The target is a Sigma-70 family RNA polymerase sigma factor from Chloroflexota.

Target sequence: MVKDGVALLKAAQKLDEEALTAIFDEFAPAIYKYALRLCHDAIEADNIVGDVFSQLLEQFAAGRGPRTNLRSYLYQTAYHLVVDRSRENKHTAPLEIAINLQERGQSIPTQTQIEERVLMEGLISAMNTELTEDQRHVIILRFLEDFSLKETAEIIGKEVNNVKVIQNRGIAKLRNALGLQLGDE

Starting binder: MTLEELLQKALEDPEMTPKEFKEIHKEYAKKENGGEITEEEKRLFNKYKNVFKAKQLLRKLKEEN

Folding the sequences together gives this model.
């Protein structure tokens, strides 16, 4: 968040339309992608995005809402909306990461680059298939979304020490799935 | 040197830190657009950022530290 972000958030708290629009344009794509990862339904992800921003607007209109850490606030709102509504939906969409960036032509990957690509694909698969829901949420927030342990704990409504344990267990499962176990082969 | 070429070189650099990676698009925009990054450049940066984060997680898994 830059200096303009502080002024932008303050203007949005006063219901300035340009500030609210700028916040939506900045964050809606990220919130959509995050919601889609959790609910596996494009229509529901769109609904979540709309409801996240409706809640933000309602909070600002009531003289409340975030004064700092807008990104964390929006992700927390999205997480709770998805969890509250998806009581039956335990399915996860495959985590999508574009791993083969060198396929744009002109380069033939080395044997080492091919082997790393296989490990990267294995990592993504293990994140989708080997982790509990809590472990996957923590790993995504910590390592793909760059939230701190404290921010992650706030987002998912758990204690920081509990998040540490969930993270460590998830990491251990990923290592085991990739053959990177204790004792290093 | 294009933004994509800079980002790809960054992915291959084992010493690249997250802080340094974040600055690539900002310094590129400073040179090319007077400090403004285009929407296409944002999309490209975010694509490479996701790959960078996954690579960092893989390195962490390999190192056991």
């Amino acid at each position: 968040m830059v200096k303009d972000g502080v002024a932008l958030l303050k203007a949005a708290q006063k219901l300035d339309e340009e500030a609210l629009t700028a916040i939506f344009d900045e964050f809606a794509p990220a919130i959509y992608k995050y919601a889609l990862r959790l609910c596996h339904d494009a229509i529901e992800a769109d609904n979540i995005v709309g409801d996240v921003f409706s809640q933000l607007l309602e909070q600002f209109a009531a003289g409340r809402g975030p004064r700092t850490n807008l990104r964390s606030y929006l992700y927390q709102t999205a997480y709770h909306l998805v969890v509250d509504r998806s009581r039956e939906n335990k399915h996860t969409a495959p985590l999508e990461i574009a791993i083969n960036l060198q396929e744009r032509g002109q380069s033939i990957p080395t044997q080492t680059q091919i082997e790393e690509r296989v490990l990267m694909e294995g990592l993504i698969s293990a994140m989708n298939t080997e982790l509990t829901e809590d472990q996957r949420h923590v790993i995504i927030l910590r390592f793909l979304e760059d939230f701190s342990l404290k921010e992650t704990a706030e987002i998912i409504g758990k204690e920081v020490n509990n998040v540490k344990v969930i993270q460590n267990r998830g990491i251990a499962k990923l290592r085991n799935a990739l053959g990177l176990q204790l004792g290093d082969e | 040197m294009t933004l994509e070429e800079l980002l790809q070189k960054a992915l291959e650099d084992p010493e690249m830190t997250p802080k340094e990676f974040k600055e690539i698009h900002k310094e590129y925009a400073k040179k090319e657009n007077g400090g403004e990054i285009t929407e296409e450049e944002k999309r490209l940066f975010n694509k490479y950022k996701n790959v960078f984060k996954a690579k960092q997680l893989l390195r962490k898994l390999k190192e056991e530290n």

All structures and binding outcomes here are computed predictions, not measurements.

## Step 1: E12D/L61P

Does the E12D/L61P variant bind more or less avidly than the starting design, our first reference?

Prediction: Less avidly, and it cannot be placed reliably on the target. Binder Glu12 only grazes the target, whereas Leu61, in helix 3, rests against target Ile171, Leu174 and Arg175. Proline probably disrupts that helix and its packing, making it the likelier culprit. The reference stays.

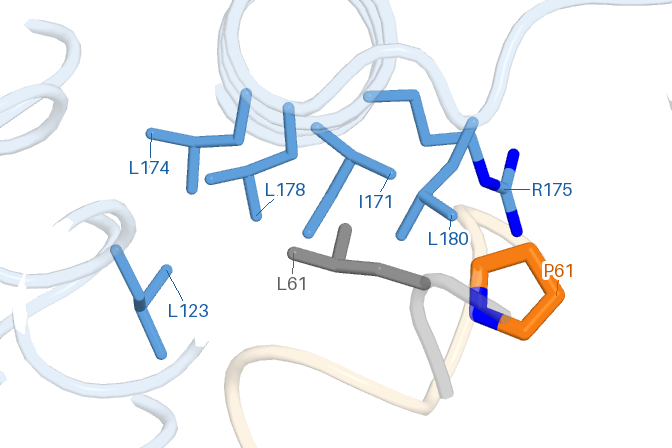
L61P overlaid on the earlier pose near target Ile171, Leu174 and Arg175, with the old side chain gray, the new orange and target residues blue. Here and below, any dashes link polar atoms that lie close in one sampled model; the description keeps to bonds found in a majority of the models.

## Step 2: K42R/K53Y

Does K42R/K53Y outperform the reference at binding?

Prediction: Yes, by a wide margin. In binder helix 3, Tyr53 gives up lysine's salt bridge to target Asp146 but still packs against it and Leu144, while binder Lys22 picks up a bridge to Asp146. Binder Arg42 brushes target Asp25 and Pro29, where lysine had no lasting contact. The ring may cover Leu144 better, though neither swap is tested alone. Both carry forward.

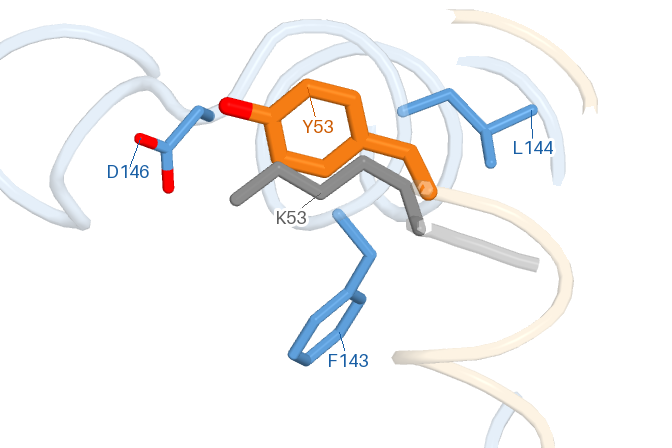
K53Y beside target Phe143, Leu144 and Asp146.

## Step 3: A54E/L57F

Does A54E/L57F sacrifice binding strength?

Prediction: No, strength is roughly preserved. In binder helix 3, Glu54 keeps alanine's contact with target Met120 and adds a salt bridge to Arg37. Binder Phe57 reaches beyond leucine's partners, target Leu123 and Phe143, to a wider hydrophobic patch including Ile139 and Leu174. However, the binder shifts, losing contacts with target Leu101 and bringing its Glu32 near target Glu26, which may offset the gains. Neither swap is kept.

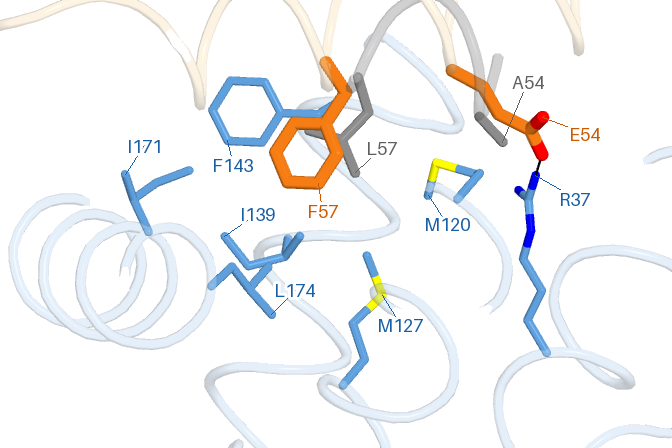
A54E/L57F among target Arg37, Met120, Ile139, Phe143 and Leu174.

## Step 4: N50D/A54E

Does the N50D/A54E variant bind more or less avidly than the reference?

Prediction: More avidly. Binder Asp50, in helix 3, trades asparagine's contact with target Ile97 for a salt bridge to Lys33, and binder Glu54 packs on target Met120 as alanine did. The pose shifts, and binder Tyr53 gains a hydrogen bond to target Asp146. Acidic side chains plausibly suit this basic stretch of the target. This variant becomes the reference.

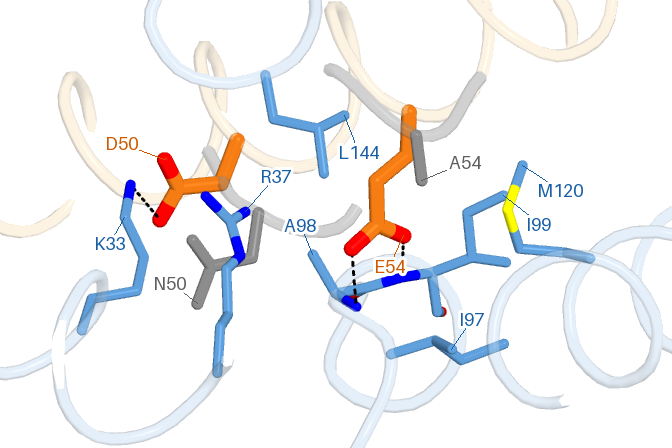
N50D/A54E near target Lys33, Arg37, Ile97 and Met120.

## Step 5: E32K/N33A/L57F/K60Y

Does E32K/N33A/L57F/K60Y outperform the reference?

Prediction: Yes, it binds better. In binder helix 2, Lys32 turns a like-charge approach to target Glu26 into a salt bridge, while Ala33 merely skims target Lys3. Binder Phe57 adds target Ile139, Ile171 and Leu174 to leucine's contacts, and binder Tyr60 adds Ile171 to lysine's contact with Phe143. Matched charges and fuller hydrophobic packing could both contribute. All four swaps carry forward.

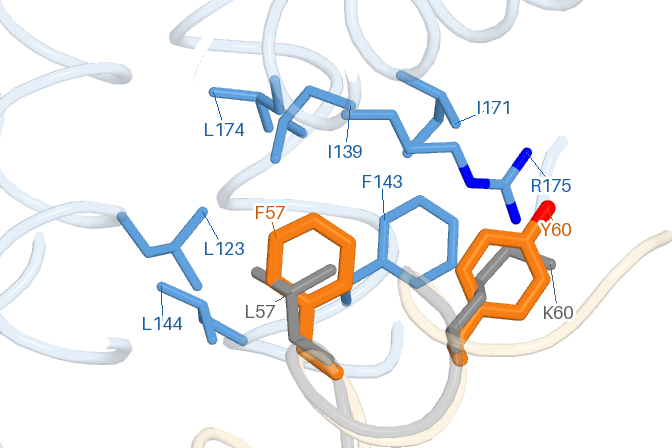
L57F/K60Y among target Ile139, Phe143, Ile171 and Leu174.

## Step 6: E12K/E63G

Does E12K/E63G cost binding strength?

Prediction: No, strength is about the same. In binder helix 1, Lys12 rests on target Glu103, where glutamate only grazed Arg104. Near the binder's tail, Gly63 loses glutamate's backbone hydrogen bond with target Arg175. These changes may be minor or may cancel. The reference is unchanged.

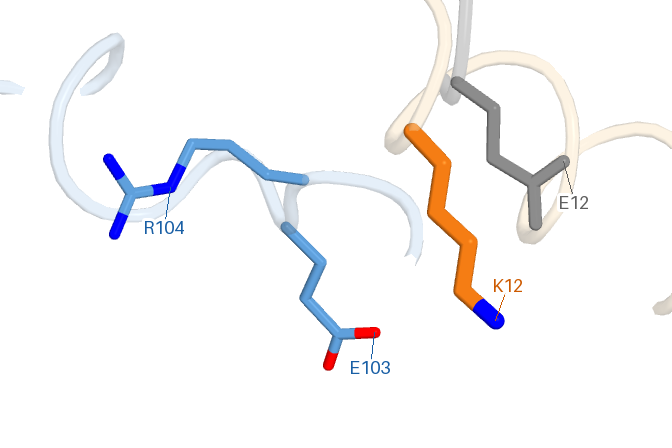
E12K beside target Glu103 and Arg104.

## Step 7: M16I/K32E/Y53K/F57L

Is binding more or less avid with M16I/K32E/Y53K/F57L?

Prediction: Far less avid. Binder Glu32 loses the salt bridge to target Glu26, and binder Leu57 no longer reaches target Ile139, Ile171 or Leu174. Binder Lys53 regains its bridge to target Asp146, while Ile16, in a binder loop, loses a faint contact. The pose also shifts. Undoing three earlier swaps together probably explains the drop, but their shares are unknown. The reference stands.

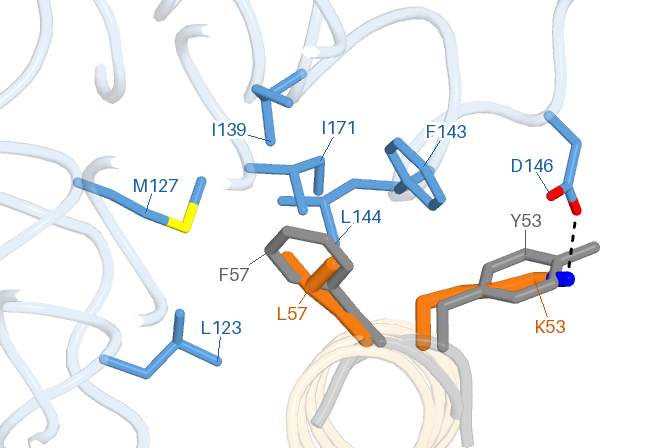
Y53K/F57L near target Ile139, Leu144, Asp146 and Ile171.

## Step 8: L11A/R42I

Does L11A/R42I bind better than the reference?

Prediction: No, it falls far short. Binder Arg42 lies against target Asp25, which isoleucine only brushes. Binder position 11, in helix 1, hardly meets the target as either leucine or alanine. A long, basic side chain may suit Asp25 better, or Leu11 may support the binder's fold; these modest contact changes do not explain so large a drop. Both swaps are discarded.

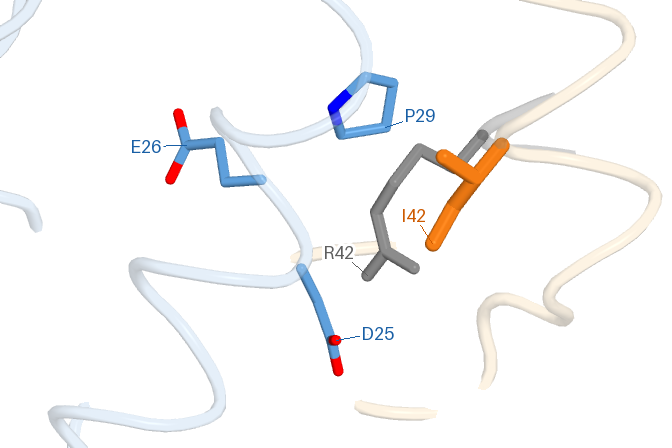
R42I beside target Asp25, Glu26 and Pro29.

## Step 9: Y28M/E36D/L58F/N65G

Does Y28M/E36D/L58F/N65G sacrifice binding strength?

Prediction: Yes, a great deal. In binder helix 3, Phe58 keeps leucine's contacts with target Leu119 and Met120 and adds Leu123, while binder Pro14 loses target Gln113. Binder positions 28, 36 and 65 have little or no target contact before or after. The contacts offer no clear cause, though crowding by the ring or a less stable binder fold is possible. The reference stays.

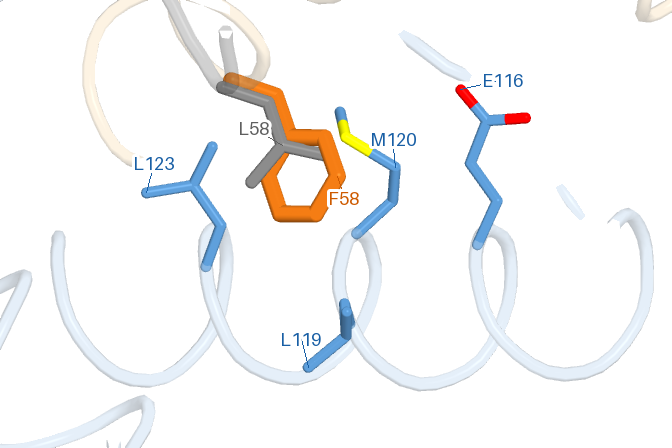
L58F against target Leu119, Met120 and Leu123.

## Step 10: K47E/F57Y

Does the K47E/F57Y variant bind more or less avidly than the reference?

Prediction: Much less avidly, with no dependable pose. In the reference, binder Lys47 in helix 3 hydrogen-bonds to the backbone of target Leu101, a role glutamate is ill suited to copy. Tyrosine at binder position 57 would bring a polar hydroxyl into the hydrophobic patch around target Ile139 and Leu174. Either could be costly, and neither is kept.

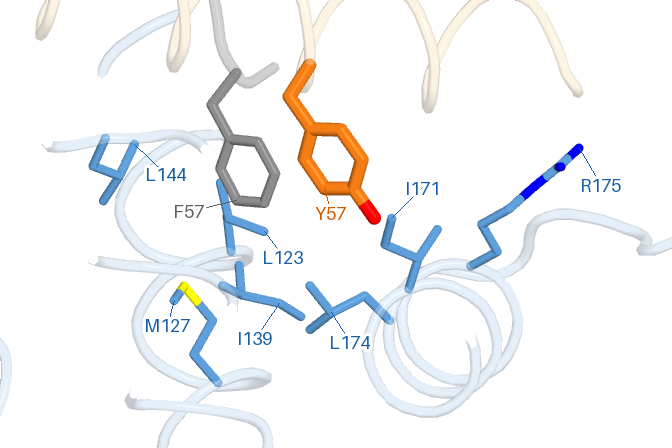
F57Y among target Leu123, Ile139, Ile171 and Leu174.

## Step 11: E12L/E54K

Does E12L/E54K outperform the reference?

Prediction: No, it underperforms. In the reference, binder Glu54 forms a salt bridge with target Arg37. Lysine puts a positive charge beside that arginine, which probably hurts despite new bridges from binder Lys54 to target Glu96 and from binder Asp50 to Arg37. Binder position 12 remains marginal as leucine. The reference holds.

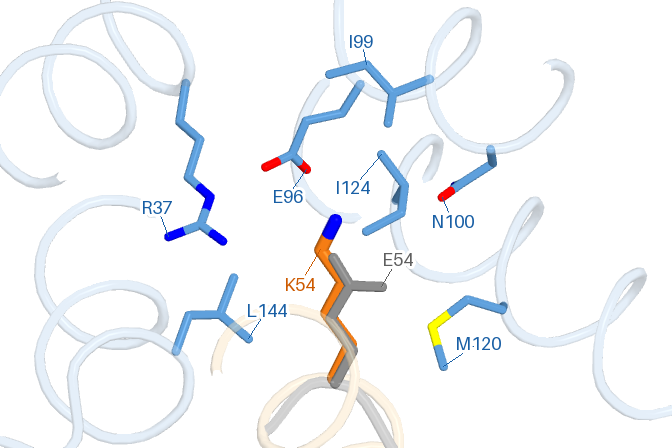
E54K near target Arg37, Glu96 and Met120.

## Step 12: Q8K/Y60F

Does Q8K/Y60F give up binding strength?

Prediction: No, strength is essentially preserved. Binder Phe60 keeps tyrosine's packing on target Phe143 and Ile171 and the backbone hydrogen bond with Arg175, suggesting that the hydroxyl is dispensable, although binder Phe57 and Leu61 lose touch with Ile171. Binder position 8 makes no lasting contact either way. The reference is retained.

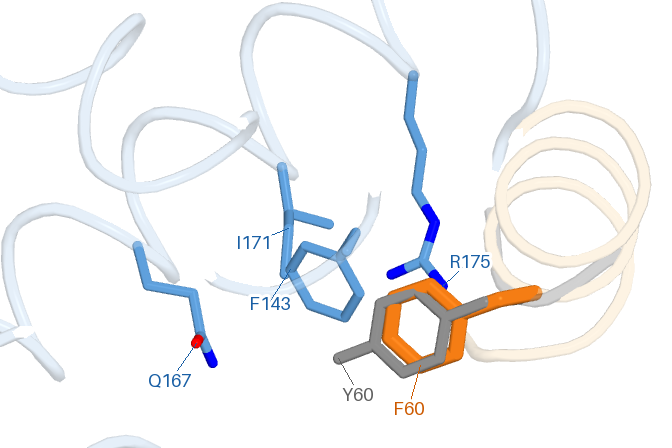
Y60F beside target Phe143, Ile171 and Arg175.

## Step 13: G35S/F57Y/Y60L/E64D

Is binding more or less avid with G35S/F57Y/Y60L/E64D?

Prediction: Far less avid, and no trustworthy pose emerges. In the reference, the binder's loop residues Gly35 and Glu64 lie near the ends of the target chain, and its Tyr60 ring covers target Phe143 and Ile171. F57Y also features in step 10, which strengthens the suspicion that a hydroxyl fits that hydrophobic patch poorly, without isolating it. Nothing carries forward.

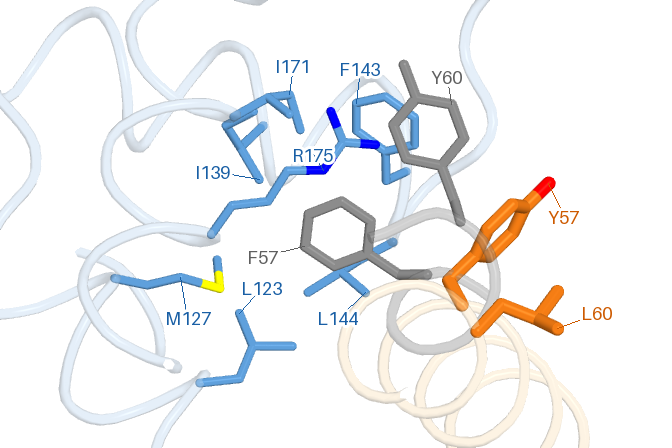
F57Y/Y60L overlaid on the earlier pose near target Ile139, Phe143 and Ile171.

## Step 14: G35Y/K55I

Does G35Y/K55I bind better than the reference?

Prediction: No, it binds less well. In binder helix 3, Ile55 cannot form lysine's salt bridge to target Glu116 and only grazes Met120. Binder Tyr35 loses glycine's faint contacts and may strain the loop. The pose shifts, also parting binder Lys32 and Arg42 from target Glu26 and Asp25. The lost charge pairs are a plausible cause. The reference stays.

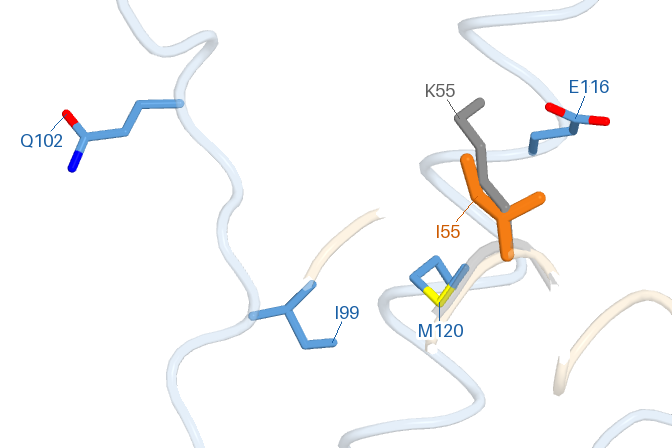
K55I near target Glu116 and Met120.

## Step 15: E12K/F57T

Does E12K/F57T sacrifice binding strength?

Prediction: Yes, strength drops. Of phenylalanine's partners, binder Thr57 retains only target Leu123 and Phe143, and binder Leu61 slips off Leu123. Binder Lys12 makes no lasting contact. Since E12K is tolerated in step 6, the small, polar threonine probably causes the loss by underfilling the patch. Neither swap is kept.

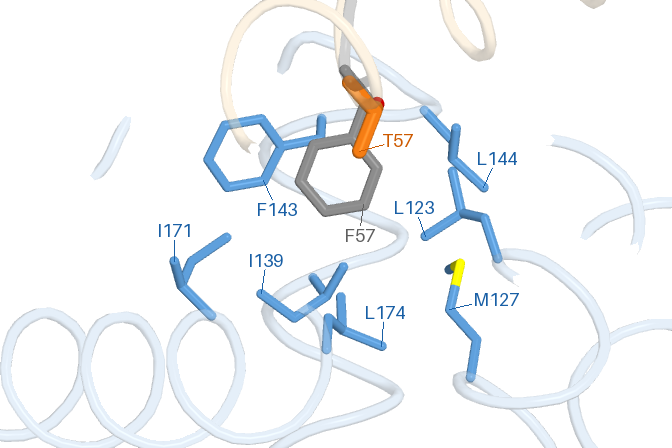
F57T among target Leu123, Ile139, Phe143 and Leu174.

## What this target wants

The best design comes from step 5. It carries E32K/N33A/K42R/N50D/K53Y/A54E/L57F/K60Y and is predicted to bind far better than the start, with a confidently modelled interface.

Final binder: MTLEELLQKALEDPEMTPKEFKEIHKEYAKKKAGGEITEEERRLFNKYKDVFYEKQFLRYLKEEN

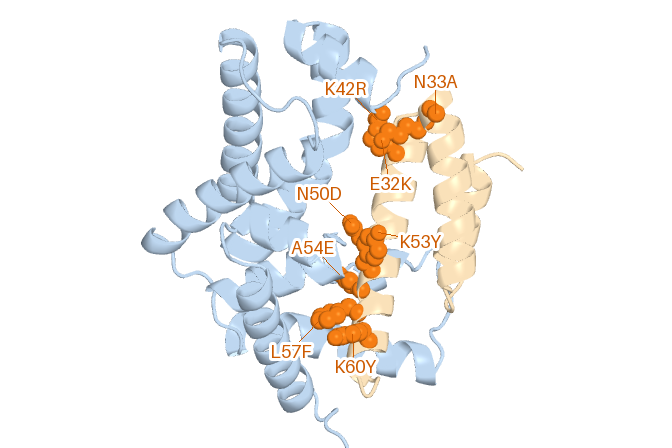
The final complex, with the target pale blue, the binder pale orange and side chains that differ from the start as orange spheres.

The predictions favor an interface carried mainly by binder helix 3, though swaps tested in groups leave each position's share uncertain. At its hydrophobic center, they favor phenylalanine at binder position 57, against target Leu123, Ile139, Phe143, Leu144, Ile171 and Leu174. Around it sit the binder's leucines at 58 and 61, either tyrosine or phenylalanine at 60, and Tyr53, which meets target Leu144 and Asp146.

Beyond that center, the predictions favor complementary charges. Acidic binder residues at 50 and 54 face target Lys33 and Arg37, while binder Lys32, Arg42 and Lys55 face target Glu26, Asp25 and Glu116. Binder Lys47 holds the backbone of target Leu101.

The predictions argue against proline at binder position 61, tyrosine or threonine at 57, and reversing or removing those charges. Extra bulk at 58 also warrants caution, since added contacts do not guarantee better predicted binding.